# Editing a nanobody against a head-tail joining protein

The target, a head-tail joining protein or one domain of it: MLSGYVPVTRRRRGPASKDQYGNPVPGQWENVALPPAVFAPATSTEPISAGAMPVTVPAALYWRNTTIDVTAEDHLIVDGIEYRVEGRPSPYPKGMVVQIRANEDKVSE

The starting binder, a nanobody: QVQLVESGGGLVQAEGSLRLSCLVSGDTFSTSRLGWYRQAPGKQREFVARINFLDRTKYADSVRGRFTISKDNSKKTLYLQMGSLQPEDTAVYYCRLNFGDSYWGQGTQVTVSS

Folding the sequences together gives this model.
Amino acid sequence: MLSGYVPVTRRRRGPASKDQYGNPVPGQWENVALPPAVFAPATSTEPISAGAMPVTVPAALYWRNTTIDVTAEDHLIVDGIEYRVEGRPSPYPKGMVVQIRANEDKVSE
Amino acid sequence: QVQLVESGGGLVQAEGSLRLSCLVSGDTFSTSRLGWYRQAPGKQREFVARINFLDRTKYADSVRGRFTISKDNSKKTLYLQMGSLQPEDTAVYYCRLNFGDSYWGQGTQVTVSS
Repeated sequence: MLSGYVPVTRRRRGPASKDQYGNPVPGQWENVALPPAVFAPATSTEPISAGAMPVTVPAALYWRNTTIDVTAEDHLIVDGIEYRVEGRPSPYPKGMVVQIRANEDKVSE
Repeated sequence: QVQLVESGGGLVQAEGSLRLSCLVSGDTFSTSRLGWYRQAPGKQREFVARINFLDRTKYADSVRGRFTISKDNSKKTLYLQMGSLQPEDTAVYYCRLNFGDSYWGQGTQVTVSS
């Protein structure tokens, strides 16, 4: 394993289809291995909101390539945990950063 | 398709020891979060222990110090070494693999007699 790099899997909805009556059917989730990334869990000291909002844990993934095929609708799997992409992925001069977030209970398990 | 098969359960005296194994098929073993859960009759399934892809572990308070989770990536096998067993540890033990979704074995019975 390259130093500081972890495996990342992209989870994306496949193409939508139609049933036998012409009704739309959402596509299946598809898993595709991405190049390894540097995984940076947040060093968050952010207050946990009380009340109706679920508690979530932010993190970031960094790639040293110029382009990684990830959109805001994708989920990313790191350490078996499914993260949602937060906002739009951002190019940097030396690569790409993707902000991600998952529910705290899934991360702590 | 990921399949998990537990083994090593059985009947054991209180204060005894058992080692459970979970053999996993598929290519995701080394990149997944792996764990053990248990379910006593009439109770909800409860967390016992887990190990992540960096070999960091977490234990339920009720088993910490008595149980040890480990894995062997080359054998695609997850282990639970259970020591100082008590009748309260009697349950069906399930292994779990998380890789986005969760995958479960069919369970192995552990019975601890007094």

The site combines target strands, loops and the end of the chain. The binder's CDR1 and CDR2 loops gather around target Pro7, Asp79 and Glu109, while CDR3 meets target Thr9, Arg11, Ile77 and Gly80. Numbering runs sequentially along each chain and follows no antibody scheme.

All structures and binding effects here are computed, with nothing measured. Each trial edits the best design so far, called the incumbent, and is compared with it.

## The CDR2 edge and the CDR3 backbone

Trial 1 makes Leu54Arg in CDR2, where the leucine has no lasting contact with the target. Predicted binding is stronger, and this design becomes the incumbent. The arginine hydrogen-bonds to the backbone of target Tyr5. A long, positively charged side chain may suit this edge better than a greasy one with nothing to cover.

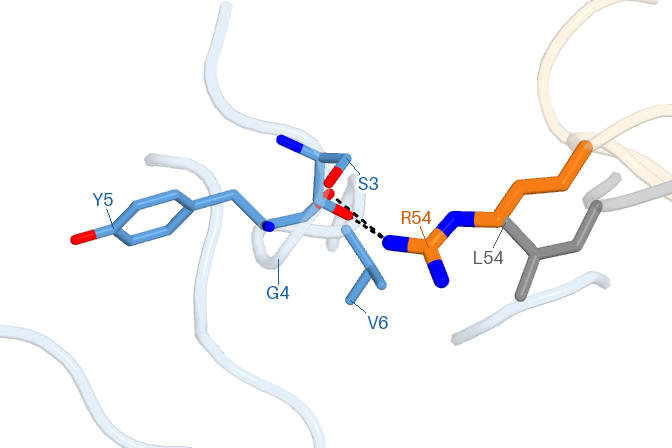
Leu54Arg, with the old side chain gray, the new one orange, and target Ser3, Gly4, Tyr5 and Val6 blue. Each close-up shows one of several predicted models, with close polar atoms joined by dashes; the discussion ignores those that don't recur across predictions.

Trial 2 tries Gly100Leu in CDR3, where the glycine shares a backbone hydrogen bond with target Gly80. The result is a large predicted loss, so the glycine stays. No reliable bound arrangement emerges. Glycine has no side chain and bends in ways other residues resist, so leucine may crowd or strain this close approach.

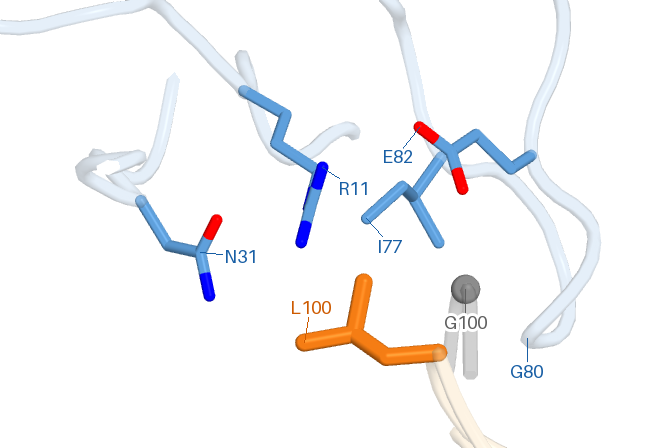
Gly100Leu near target Arg11, Ile77, Gly80 and Glu82.

Trial 3 pairs Arg50Asn with Gly100Phe. Binder Arg50, in CDR2, only grazes target Glu109 in the incumbent, while Gly100 bonds to target Gly80. Computed binding goes down sharply, and both edits are dropped. The binder cannot be placed with confidence. Bulk at position 100 is a plausible cause, but the two effects cannot be separated.

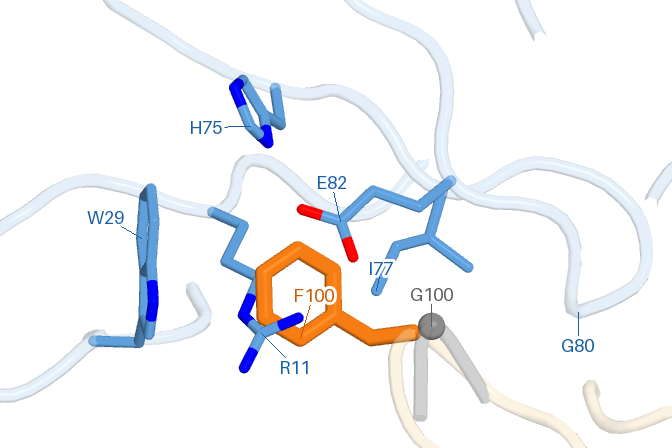
Gly100Phe, laid onto the earlier design's pose, near target Arg11, Trp29, Ile77 and Gly80.

## Around target Asp79 and Pro7

Trial 4 makes Ser32Glu at a CDR1 position with no regular target partner. The edit is predicted to destabilize the complex greatly and is discarded. The resulting pose is uncertain, though an added negative charge near target Asp79 could be repelled, or the longer side chain could disturb the loop.

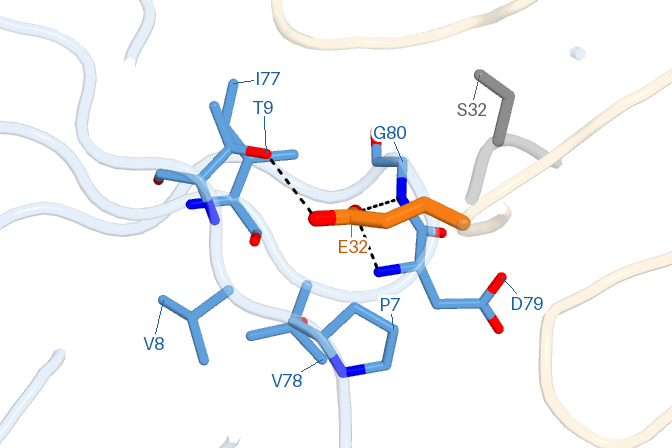
Ser32Glu with target Pro7, Thr9, Ile77 and Asp79.

Trial 5 combines Arg33His in CDR1 with Asn52Lys in CDR2. Binder Arg33 forms a salt bridge with target Asp79, rests against target Ile81, and hydrogen-bonds to the target backbone at Asp79, Val107 and Glu109. Binder Asn52 also hydrogen-bonds to that aspartate. Predicted binding is far weaker, and the incumbent stands. No dependable pose results. Histidine probably lacks arginine's reach, and lysine may be too long for the asparagine's place, but either edit could be responsible.

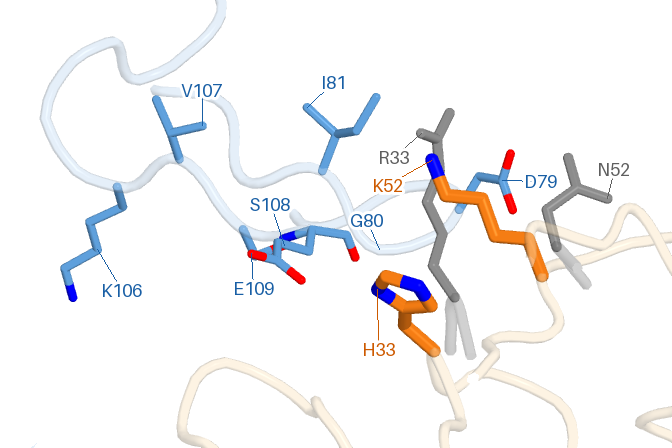
Arg33His and Asn52Lys beside target Asp79, Ile81, Val107 and Glu109.

Trial 6 brings together Thr31Ile and Ser102Thr. Binder Thr31, in CDR1, lies against target Pro7, while Ser102, in CDR3, has no steady partner. Computed binding goes up, and both edits are carried forward. Ile31 still meets the proline, and Thr102 remains out of contact. A nonpolar side chain should suit the proline ring, although neither edit is tested alone.

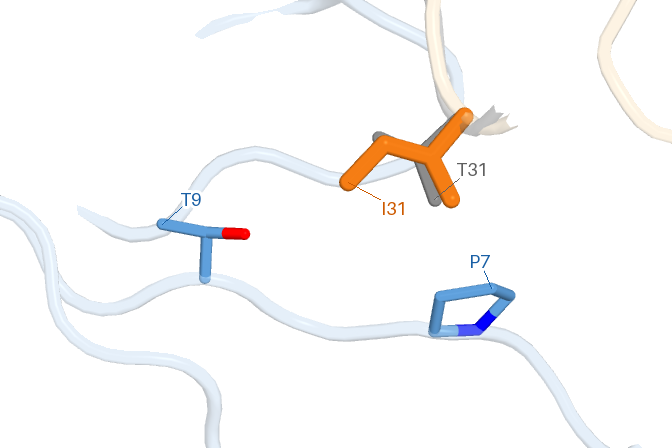
Thr31Ile beside target Pro7 and Thr9.

Trial 7 makes Ser30Gly, at a CDR1 serine that does not engage the target. Predicted binding is essentially unchanged, so the incumbent keeps serine. Glycine makes no contact either, suggesting that this side chain matters little to the interface.

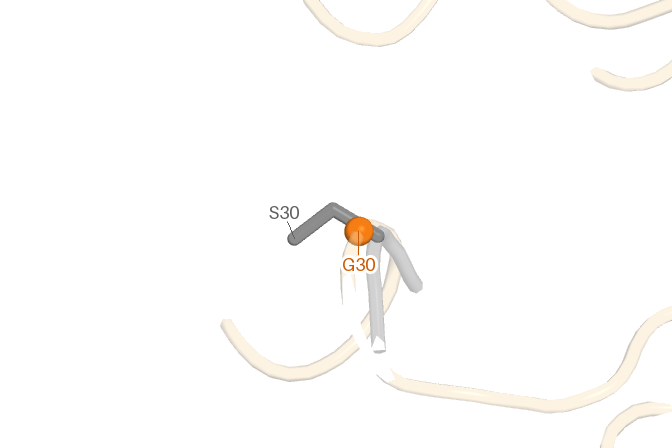
Ser30Gly, with no target residue close enough to draw.

## The target's strands and chain end

Trial 8 tries Phe99Trp in CDR3, where the phenylalanine sits against target Thr9 and Ile77. A large predicted loss follows, and the edit is set aside. Tryptophan keeps those contacts and also reaches target Asn31, so the contacts do not explain the loss. The larger ring may fit only with some strain.

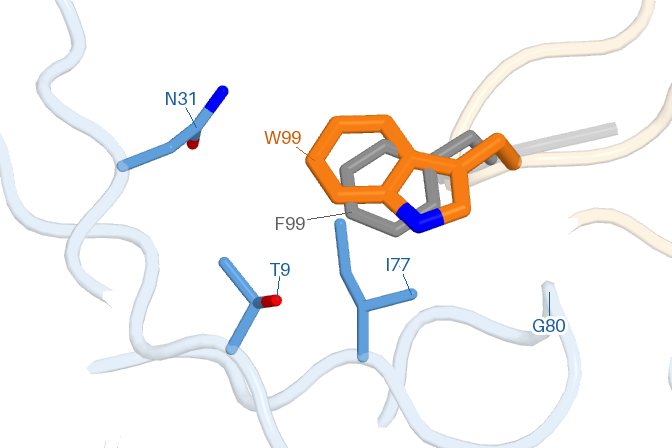
Phe99Trp with target Thr9, Asn31, Ile77 and Gly80.

Trial 9 makes Arg96Tyr in CDR3. The arginine, salt-bridged to target Glu109 in the starting design, only brushes it in the incumbent. Predicted binding is weaker, so arginine stays. Tyrosine finds no lasting contact, although binder Arg33 gains packing and a hydrogen bond to the backbone of target Asp79. Removing a positive charge near the acidic chain end probably outweighs that adjustment.

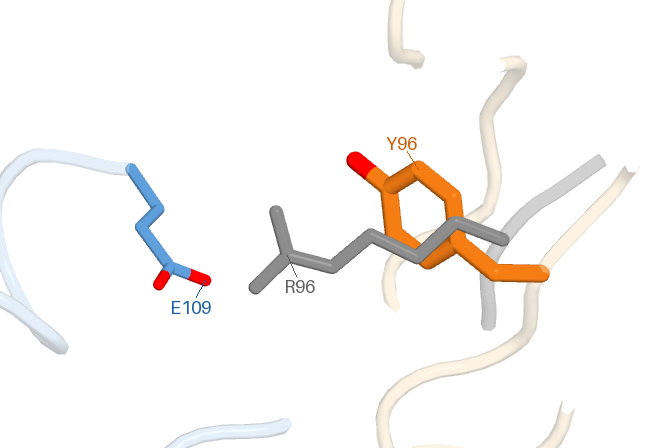
Arg96Tyr near target Glu109.

Trial 10 tests Arg33Tyr. Here the arginine pairs with the charge of target Asp79, lies against target Ile81 and Glu109, and bonds to the target backbone at Val107 and Glu109. Computed binding goes down steeply, and the incumbent remains. The variant has no trustworthy pose. Like histidine, tyrosine presumably cannot replace a positive group that links the target's loop to its chain end.

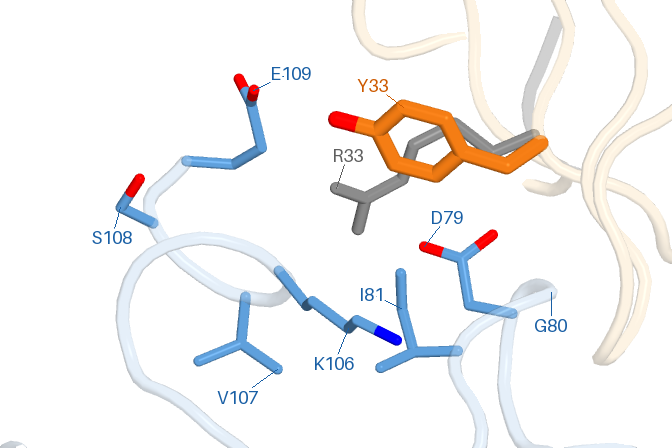
Arg33Tyr among target Asp79, Ile81, Val107 and Glu109.

## Near target Tyr5 and Gly80

Trial 11 makes Arg54Lys, replacing the arginine that hydrogen-bonds to the backbone of target Tyr5. Predicted binding holds about level, and the incumbent keeps arginine. Lysine lacks that bond and merely skims target Val6. The earlier gain may therefore owe more to positive charge, or to removing leucine, than to a particular hydrogen bond.

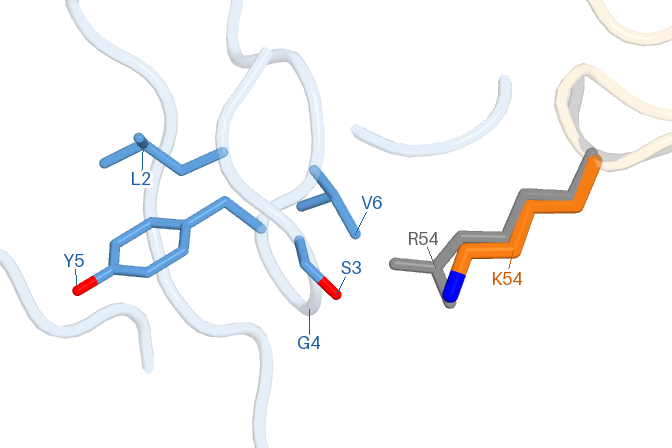
Arg54Lys alongside target Ser3, Gly4, Tyr5 and Val6.

Trial 12 combines Lys58Ser with Gly100Ala. Binder Lys58, in CDR2, lightly touches target Ser108, and Gly100 has its backbone bond to target Gly80. The pair is predicted to destabilize the complex severely and is not kept. Ser58 makes no steady contact, while Ala100 preserves the bond and presses against target Arg11, Ile77 and Glu82. Even a methyl group may crowd this spot, though the lost lysine could contribute.

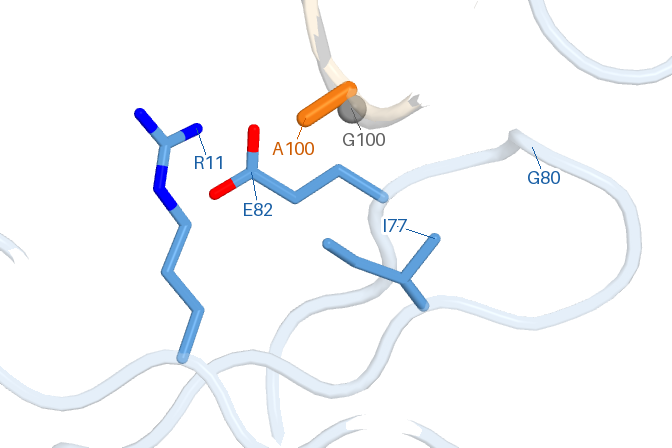
Gly100Ala with target Arg11, Ile77, Gly80 and Glu82.

Trial 13 makes Gly100Lys alone, changing the same backbone partner of target Gly80. Predicted binding is much weaker, so glycine remains. No convincing pose is found. Lysine could in principle pair with target Glu82, but it would also approach target Arg11, and a shortage of room or backbone freedom seems the simpler explanation.

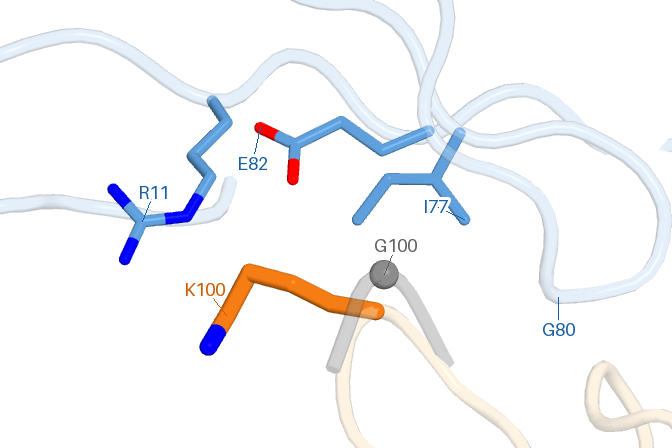
Gly100Lys near target Arg11, Ile77, Gly80 and Glu82.

Trial 14 applies Gly100Leu to an incumbent that now carries Ile31 and Thr102, with the glycine still bonded to target Gly80. The predicted loss is again large, and the edit is dropped. The pose is again unreliable, suggesting that the intervening edits do nothing to relax this position.

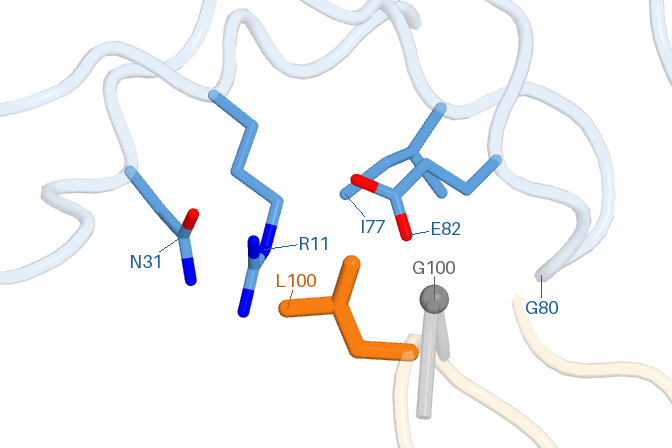
Gly100Leu beside target Arg11, Asn31, Ile77, Gly80 and Glu82.

## Side chains facing target Ile77 to Gly80

Trial 15 makes Asn98Leu in CDR3, where the asparagine has only a glancing contact with target Gly80. The edit is predicted to stabilize the complex and joins the incumbent. Leucine settles against that glycine. Because a glycine leaves its backbone exposed, a nonpolar side chain may cover it well, without the cost of pulling a polar amide away from water.

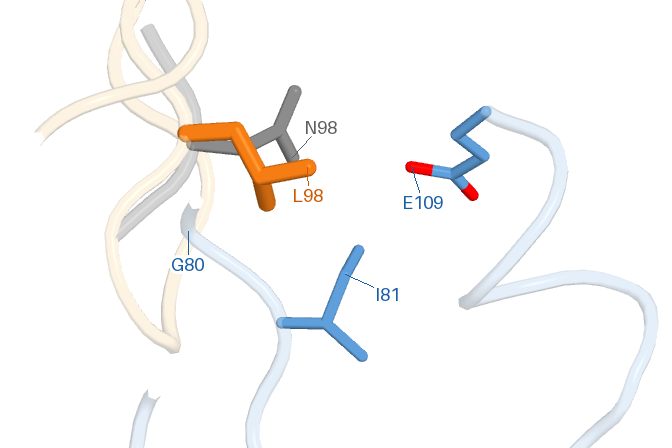
Asn98Leu with target Gly80, Ile81 and Glu109.

Trial 16 tries Asn52Thr, changing the CDR2 residue that touches and hydrogen-bonds to target Asp79. Computed binding goes down, and asparagine is retained. Threonine still touches the aspartate but loses the bond. Elsewhere, binder Arg33 gains packing against target Asp79, the backbone of binder Phe53 bonds to it, and binder Lys58 bonds to the backbone of target Ser108. These additions apparently fail to make up for asparagine's longer polar reach.

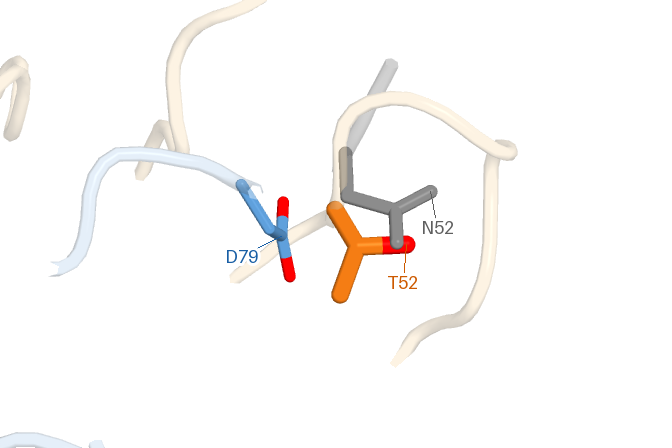
Asn52Thr beside target Asp79.

Trial 17 makes Phe99His, exchanging the ring that rests on target Thr9 and Ile77. There is little predicted change, and phenylalanine stays. Histidine keeps both contacts and adds a hydrogen bond to target Thr9. Set beside the tryptophan result, this suggests that ring size matters more here than polarity.

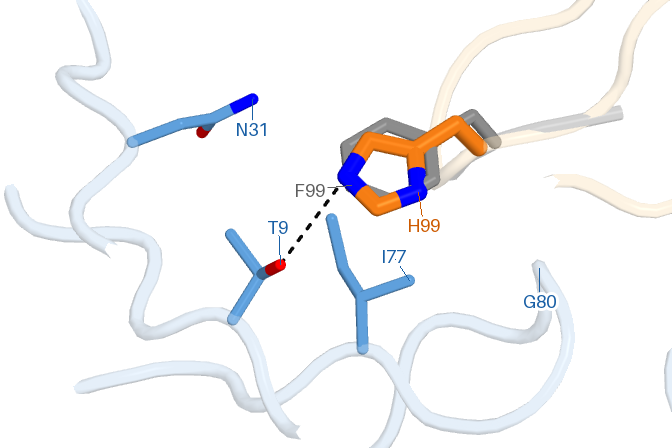
Phe99His with target Thr9, Asn31, Ile77 and Gly80.

## The whole interface

The best design comes from trial 15 and carries Thr31Ile, Leu54Arg, Asn98Leu and Ser102Thr. Its predicted binding is far stronger than the starting design's, and its interface is modelled with confidence.

Its sequence: QVQLVESGGGLVQAEGSLRLSCLVSGDTFSISRLGWYRQAPGKQREFVARINFRDRTKYADSVRGRFTISKDNSKKTLYLQMGSLQPEDTAVYYCRLLFGDTYWGQGTQVTVSS

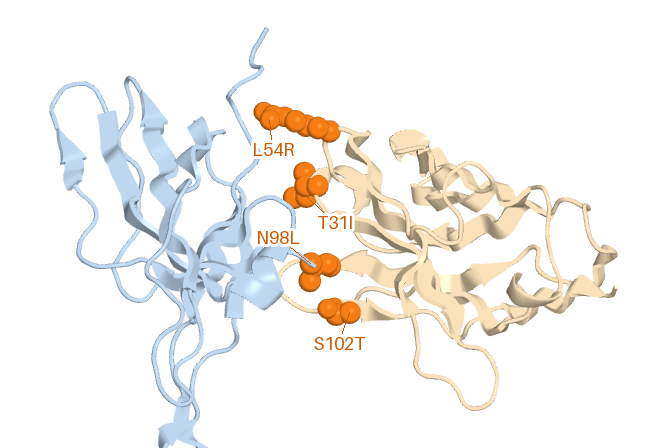
The final complex, with the target pale blue, the binder pale orange and the side chains that differ from the start as orange spheres.

The predictions favor a binder that meets the target's acidic patch with positive charge and well-placed hydrogen bonds: Arg33 and Asn52 at target Asp79, and Arg96 at target Glu109. They also favor glycine at binder position 100, backbone to backbone with target Gly80, beside a compact ring at 99 and a nonpolar side chain such as leucine at 98. Binder Arg50, Phe53 and Asp101 contact target Glu109, Pro7 and Arg11 respectively, but none is edited alone.

At the edges, arginine or lysine suits binder position 54, and isoleucine at 31 is favored at least when paired with Thr102. The predictions argue against any side chain at 100, tryptophan at 99, glutamate at 32, threonine at 52, and rings in place of the arginines at 33 and 96.